# Side-chain changes in a minibinder for a phosphoribosyltransferase

The target is a phosphoribosyltransferase from Campylobacteraceae.

Target sequence: MKFYSFDEFNKDVRKISTQIRDEFSPDAIVGIARGGLSFAHAISNALHLRTIFSINSIHYNENQKLDTIEVFNIPDLTKFRKILLVDDIVDSGESLAEIIEILKRKFPETAFKTAVIFYKSRALVKPDFKINKTDEWINFFWENYECE

Starting binder sequence: MDYAAMVREFFAEFGLRRRLAEAGLGLVKQGELTLDDVLETFMDELAGDRYYRPYINNPAFRRAFREELARILRAL

The two are predicted to dock like this:
């Protein structure tokens, strides 16, 4: 297990936000909750972009085969032309592939690109913007809160 | 046991499975992954699937799965 610190995150956000600004210039950001929300929020600030949304996804593994994913709380994105979809990590790429497909079907006039902090070496879907290749399990600094 | 039919059913049941395989095999054509990388990624995903989990370490199942991936690759 590898710890991902706030200091590492800050450096990574500055670097990837410069790349995103230069190569895509999105007019809205969608964070995939929960894991993508910290990264999406940081990028939105770095780009001075006030338009940020979140969506939810859950995997249903009960009795069923791979690819049972529900995506919900999808906002109306028809007003935006270029949307950055943000997550923390891409494992196999299955979740990201399904989310992109759903969004492209619902909003065919909108261009989507993806940004992640980590991706597995064997991921089958290549994010458009990515920072760190890893095959280790990642403990993100924002994951370590407990109620008292 | 007809593992070839089982694997064909796996990919036919949900179109996303086939599209995910095609994306990964596209990376194989580009030299960024190997066919075994794609196979192992699916085996890792299937480890969490109650129906397929009993088969992920079965050599005959793995061979049938690999053969189906190879067939998809040739069609790209």
């Amino acid at each position: 297990m590898k710890f991902y610190s706030f200091d590492e995150f800050n450096k990574d956000v500055r670097k990837i936000s410069t790349q995103i600004r230069d190569e895509f210039s999105p007019d809205a950001i969608v964070g995939i909750a929960r894991g993508g929300l910290s990264f999406a929020h940081a990028i939105s600030n770095a780009l001075h972009l006030r338009t940020i949304f979140s969506i939810n996804s859950i995997h249903y593994n009960e009795n069923q085969k791979l690819d049972t994913i529900e995506v919900f709380n999808i906002p109306d994105l028809t007003k935006f032309r270029k949307i950055l979809l943000v997550d923390d990590i891409v494992d196999s790429g299955e979740s990201l592939a399904e989310i992109i497909e759903i969004l492209k079907r619902k909003f065919p006039e909108t261009a989507f690109k993806t940004a992640v902090i980590f991706y597995k070496s064997r991921a089958l879907v290549k994010p458009d913007f990515k920072i760190n290749k890893t095959d280790e399990w990642i403990n993100f600094f924002w994951e370590n809160y407990e109620c008292e | 046991m007809d593992y070839a039919a089982m694997v064909r059913e796996f990919f036919a049941e949900f179109g996303l499975r086939r599209r995910l395989a095609e994306a990964g095999l596209g990376l194989v054509k580009q030299g960024e992954l190997t066919l075994d990388d794609v196979l192992e990624t699916f085996m890792d995903e299937l480890a969490g699937d109650r129906y397929y989990r009993p088969y992920i370490n079965n050599p005959a199942f793995r061979r049938a799965f690999r053969e189906e991936l190879a067939r998809i690759l040739r069609a790209l």

Every structure and binding effect described here is predicted by computation, not measured.

## The binder's second and third helices

What happens when binder Asp37, in the third helix, changes to Met?

Result: Predicted binding is reduced. Asp37 rests against target Arg122, where a negative charge plausibly suits better than neutral methionine. The candidate cannot be placed reliably on the target, so its contacts are unknown.

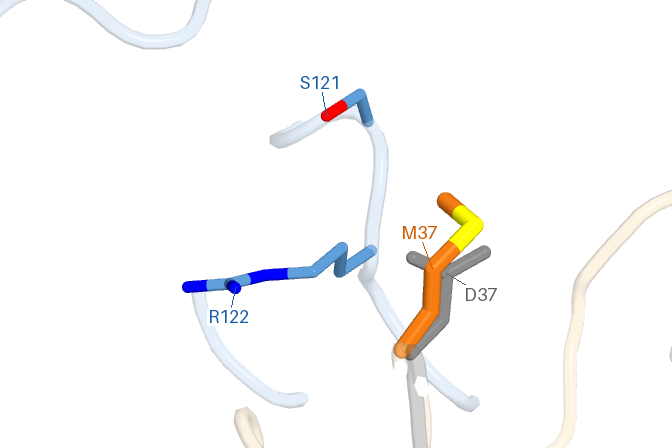
Asp37 to Met near target Arg122, overlaid on the earlier design's pose, with the old side chain gray, the new one orange and target residues blue. These views use one predicted model apiece and draw its polar contacts as dashes; the text follows the consensus of the predictions, so the two can differ.

How does binder Arg19 to Asn, in the second helix, compare?

Result: It scores below the starting design. The change removes a positive charge near target Arg105, which might seem helpful, but also shortens the side chain. The modelled complex is too uncertain to explain the loss.

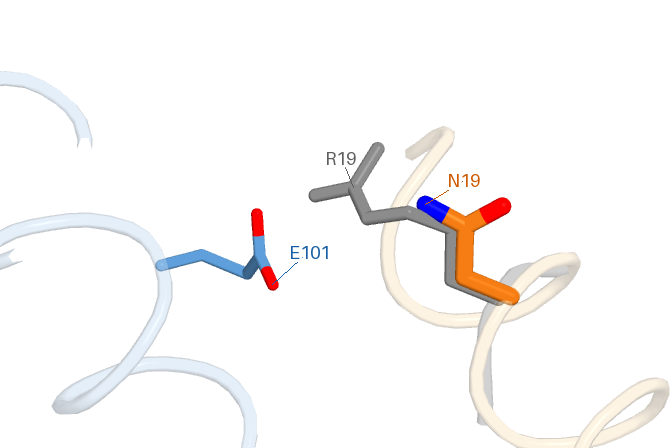
Arg19 to Asn, with target Glu101.

What about binder Leu27 to Met, further along that helix?

Result: This candidate is inferior by the score. Leu27 makes a hydrophobic contact with target Leu124. Branched leucine may fit there better than flexible methionine, though no dependable model of the new complex is available to check.

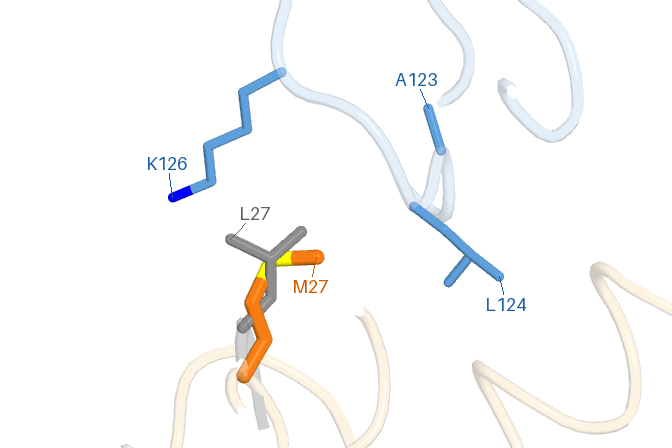
Leu27 to Met, with target Leu124 and Lys126.

How does binder Glu40 to Tyr, in the third helix, fare?

Result: It is predicted to bind worse, so the starting design remains the best so far. Glu40 only grazes target Arg122. A bulky ring may be hard to accommodate here, but the candidate's placement is unresolved.

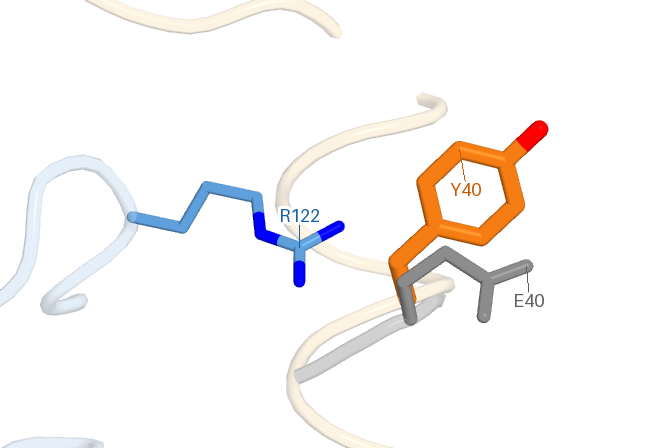
Glu40 to Tyr, with target Arg122.

## Around the target's Lys65–Asp67 loop

What follows from binder Leu16 to Arg, in the second helix?

Result: Predicted binding is improved, and the change is kept. Leu16 lies against target Ala97 and Glu98. Arg16 forms salt bridges with target Asp67 and Glu94, hydrogen-bonds to the Asp67 backbone, and packs against Ile69, Glu94 and Glu98. A long, positive side chain appears to suit this acidic patch. Elsewhere, binder Arg19 gains a salt bridge to target Glu98, while binder Leu27 and Glu32 settle against target Lys126.

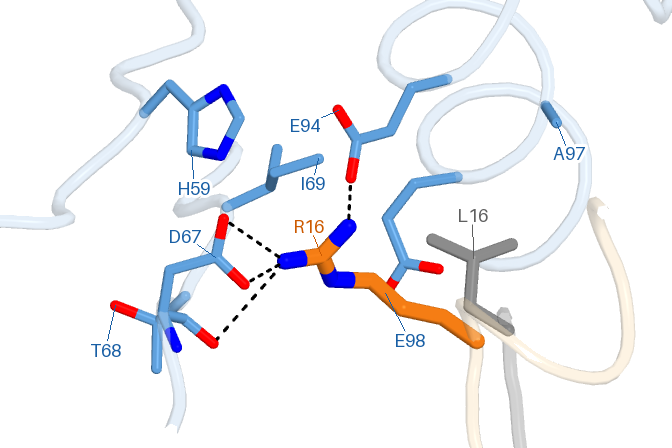
Leu16 to Arg, with target Asp67, Ile69, Glu94, Ala97 and Glu98.

What does Asp49 to Ser do in the loop after the binder's third helix?

Result: The candidate scores far above the best design so far and replaces it. Asp49 sits near target Asp67, both negatively charged. Neutral Ser49 only brushes target Asn61 and Gln64, so the gain probably comes from relieving repulsion. Binder Arg17 also gains contact with target Leu66.

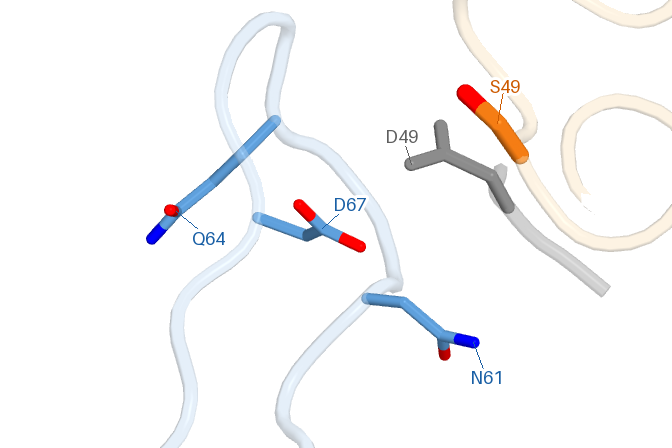
Asp49 to Ser, with target Asn61, Gln64 and Asp67.

And binder Arg17 to Met, in the second helix?

Result: It is superior by the score and is carried forward. Arg17 has a salt bridge to target Asp67, a hydrogen bond to the Lys65 backbone and contact with Leu66. Met17 gives up the polar bonds and lies against Leu66 and Glu94.

Binder Phe10 now meets target Leu66, while binder Phe14 and Glu13 engage target Lys65. Binder Glu9 and Arg16 lose their salt bridges to target Lys65 and Asp67, respectively, and binder Arg50 loses a hydrogen bond to target Asn63. Better nonpolar packing may outweigh these losses.

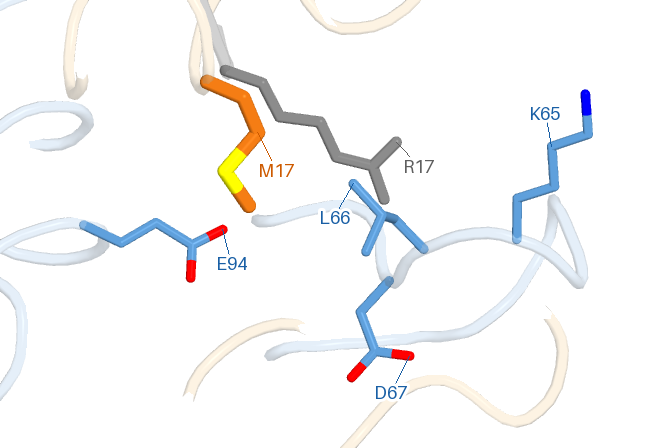
Arg17 to Met, with target Lys65, Leu66, Asp67 and Glu94.

## The target's Ser121–Lys126 loop and neighboring helix

What is the effect of Leu33 to Ser, in the loop before the binder's third helix?

Result: Predicted binding is greatly reduced. Leu33 only skims target residues Ser121 through Leu124, and Ser33 makes no lasting contact. Binder Asp37 also loses touch with target Arg122. These contacts hardly explain so large a drop; leucine may help hold the binder in shape.

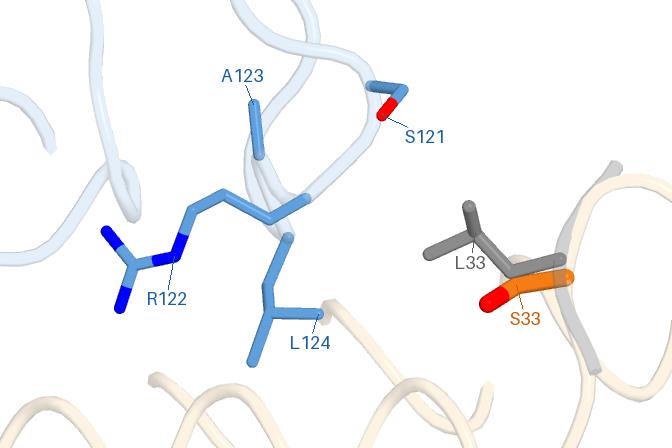
Leu33 to Ser, with target Ser121, Arg122, Ala123 and Leu124.

What if binder Leu27 changes to Lys?

Result: The candidate scores below the best design so far. Leu27 touches target Leu124 and Lys126, whereas Lys27 keeps only the like-charged Lys126. Together with the methionine result, this suggests that both leucine's shape and its nonpolar character matter.

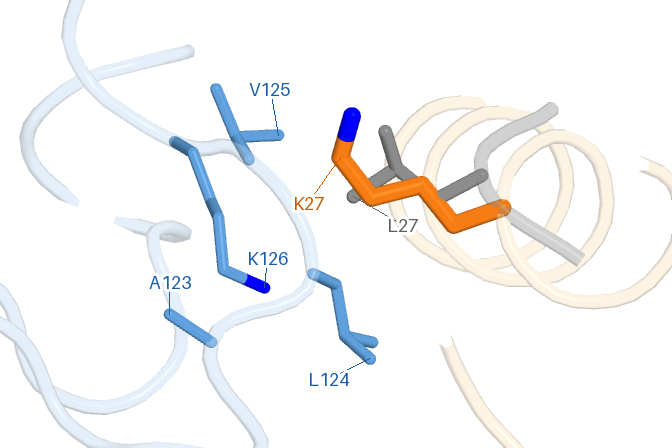
Leu27 to Lys, with target Leu124 and Lys126.

How does binder Arg19 to Leu fare?

Result: Predicted binding is essentially unchanged, and Arg19 stays. Leucine keeps the contact with target Glu101 but drops both the salt bridge to Glu98 and the like-charge pairing with Arg105, effects that may cancel. Binder Arg16 and Glu45 also lose some packing. Leucine may offer a contact surface that asparagine, tried in an earlier design, lacks.

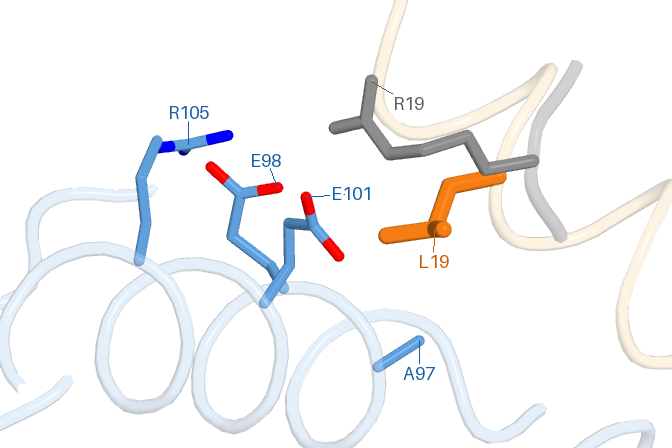
Arg19 to Leu, with target Glu98, Glu101 and Arg105.

What comes of binder Arg16 to Ile?

Result: This candidate is predicted to bind worse. Like the original leucine, Ile16 rests on target Ala97 and Glu98. Arginine's salt bridge to Glu94 and hydrogen bond to the Asp67 backbone disappear, as does the bridge from binder Arg19 to target Glu98. Nonpolar contact alone seems a poorer match for this patch.

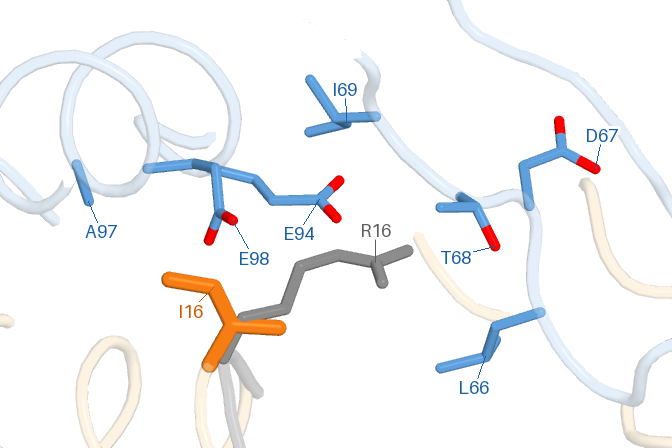
Arg16 to Ile, with target Asp67, Ile69, Glu94, Ala97 and Glu98.

What about binder Ala23 to Asn, in the second helix?

Result: It scores above the best design so far and takes its place. Ala23 scarcely reaches target Leu124, while Asn23 hydrogen-bonds to that residue's backbone. This bond probably explains the gain: even a hydrophobic residue offers polar backbone atoms to an amide that can reach them.

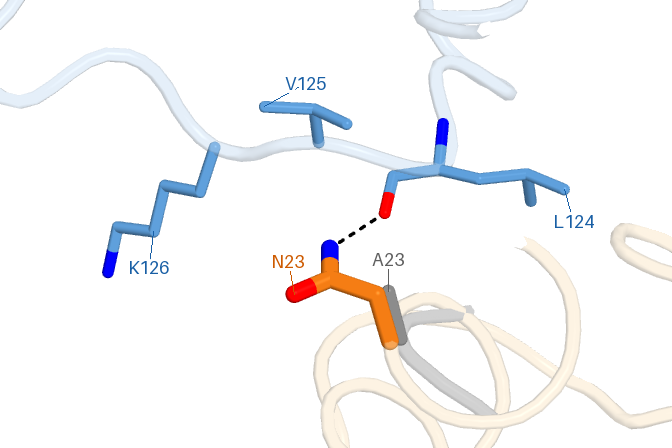
Ala23 to Asn, with target Leu124, Val125 and Lys126.

## The center and edges of the interface

How does binder Glu13 to Gln, in the first helix, compare?

Result: The two score about the same, and Glu13 is retained. Its salt bridge with target Lys65 gives way to a glancing contact. The pair may contribute little, as is common for salt bridges exposed to water.

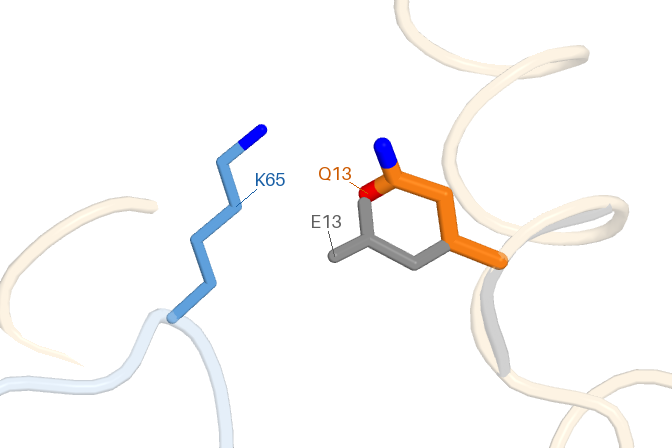
Glu13 to Gln, with target Lys65.

What happens with binder Leu20 to Ala, in the second helix?

Result: The candidate is far inferior by the score. Leu20 spans target Gly93, Glu94 and Leu124, but alanine reaches only Glu94. Binder Asn23 loses its hydrogen bond to target Leu124, although binder Gly24 gains a backbone bond there. Leucine's bulk likely fills the space between the target's helix and loop.

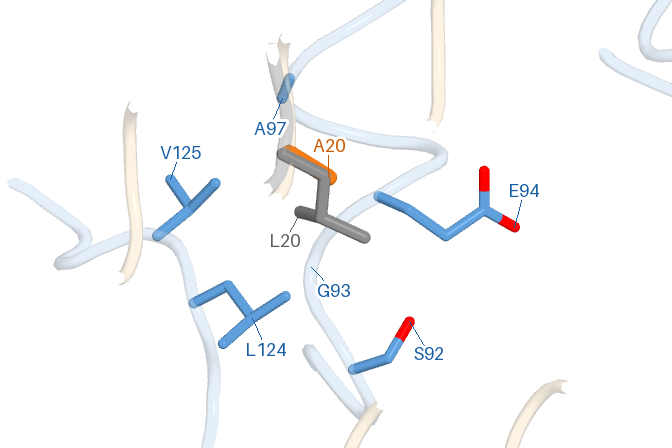
Leu20 to Ala, with target Gly93, Glu94 and Leu124.

What does binder Glu45 to Asn do in the third helix?

Result: Predicted binding is about level, so Glu45 stays. Glutamate hydrogen-bonds to target Ser92 and packs against both Ser92 and the like-charged Glu94. Asparagine hydrogen-bonds to both, perhaps trading lost packing for less repulsion.

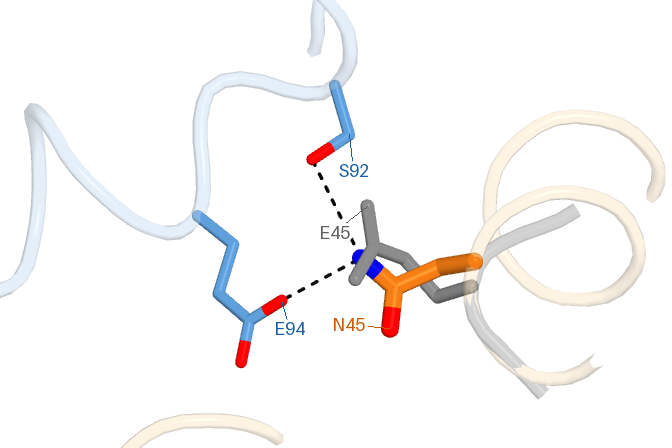
Glu45 to Asn, with target Ser92 and Glu94.

And Tyr52 to Trp, in the loop after the binder's third helix?

Result: It is predicted to bind about equally well and is not adopted. Tyr52 lies against target Lys65 and Leu66. Trp52 keeps the Lys65 contact and adds a hydrogen bond to its backbone but loses Leu66, apparently an even exchange.

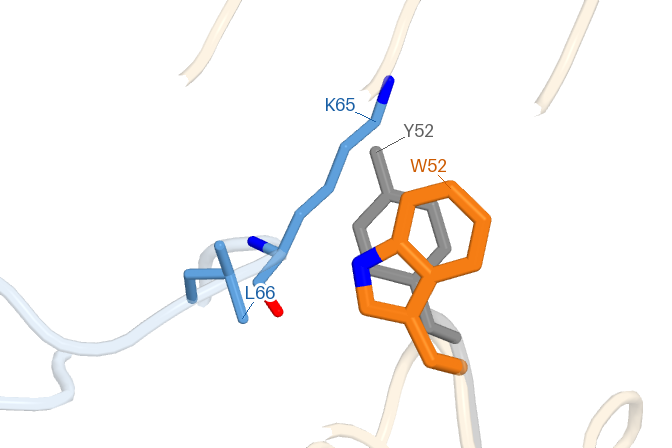
Tyr52 to Trp, with target Lys65 and Leu66.

What if binder Glu40 changes to Gly?

Result: Predicted binding is effectively unchanged, and Glu40 remains. In the best design so far, Glu40 rests against target Arg122, which glycine hardly reaches. That contact seems dispensable, so the earlier loss with tyrosine may reflect added bulk more than lost charge.

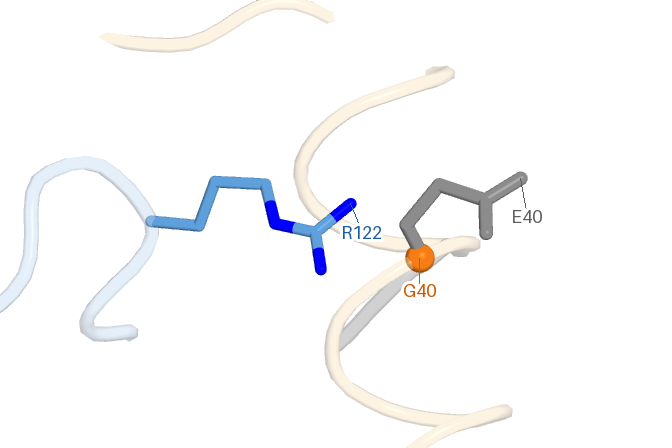
Glu40 to Gly, with target Arg122.

## The whole interface

The best design overall combines Leu16 to Arg, Arg17 to Met, Ala23 to Asn and Asp49 to Ser. It scores far above the start, and its interface is modelled with confidence.

Final binder sequence: MDYAAMVREFFAEFGRMRRLAENGLGLVKQGELTLDDVLETFMDELAGSRYYRPYINNPAFRRAFREELARILRAL

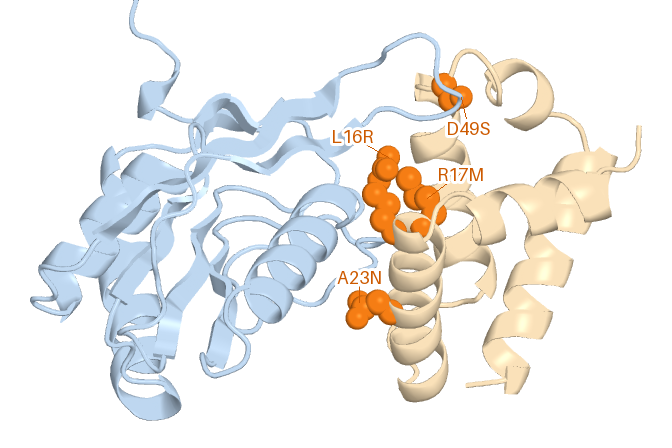
The final complex, with the target pale blue, the binder pale orange and side chains that differ from the start as orange spheres.

What does this target want from a binder?

The predictions favor a hydrophobic center. Binder Leu20 and Leu27 meet target Leu124, joined by binder Val38, Thr41 and Phe42, which are not varied here. An amide at binder position 23 adds a bond to the Leu124 backbone. A second nonpolar cluster, including binder Phe10, Phe14, Met17 and Tyr52, covers target Leu66.

Near the acidic target residues Asp67, Glu94 and Glu98, the predictions favor a long, positive side chain at binder position 16 and a small, neutral one at 49. Beside target Arg122, they favor keeping binder Leu33 and Asp37. Binder positions 13, 19, 40, 45 and 52 each tolerate at least one alternative.

The binder features to avoid, by these predictions, are small side chains at 20 or 33, negative charge at 49, Leu or Ile at 16, Arg at 17, Met or Lys at 27, Asn at 19, Met at 37 and Tyr at 40.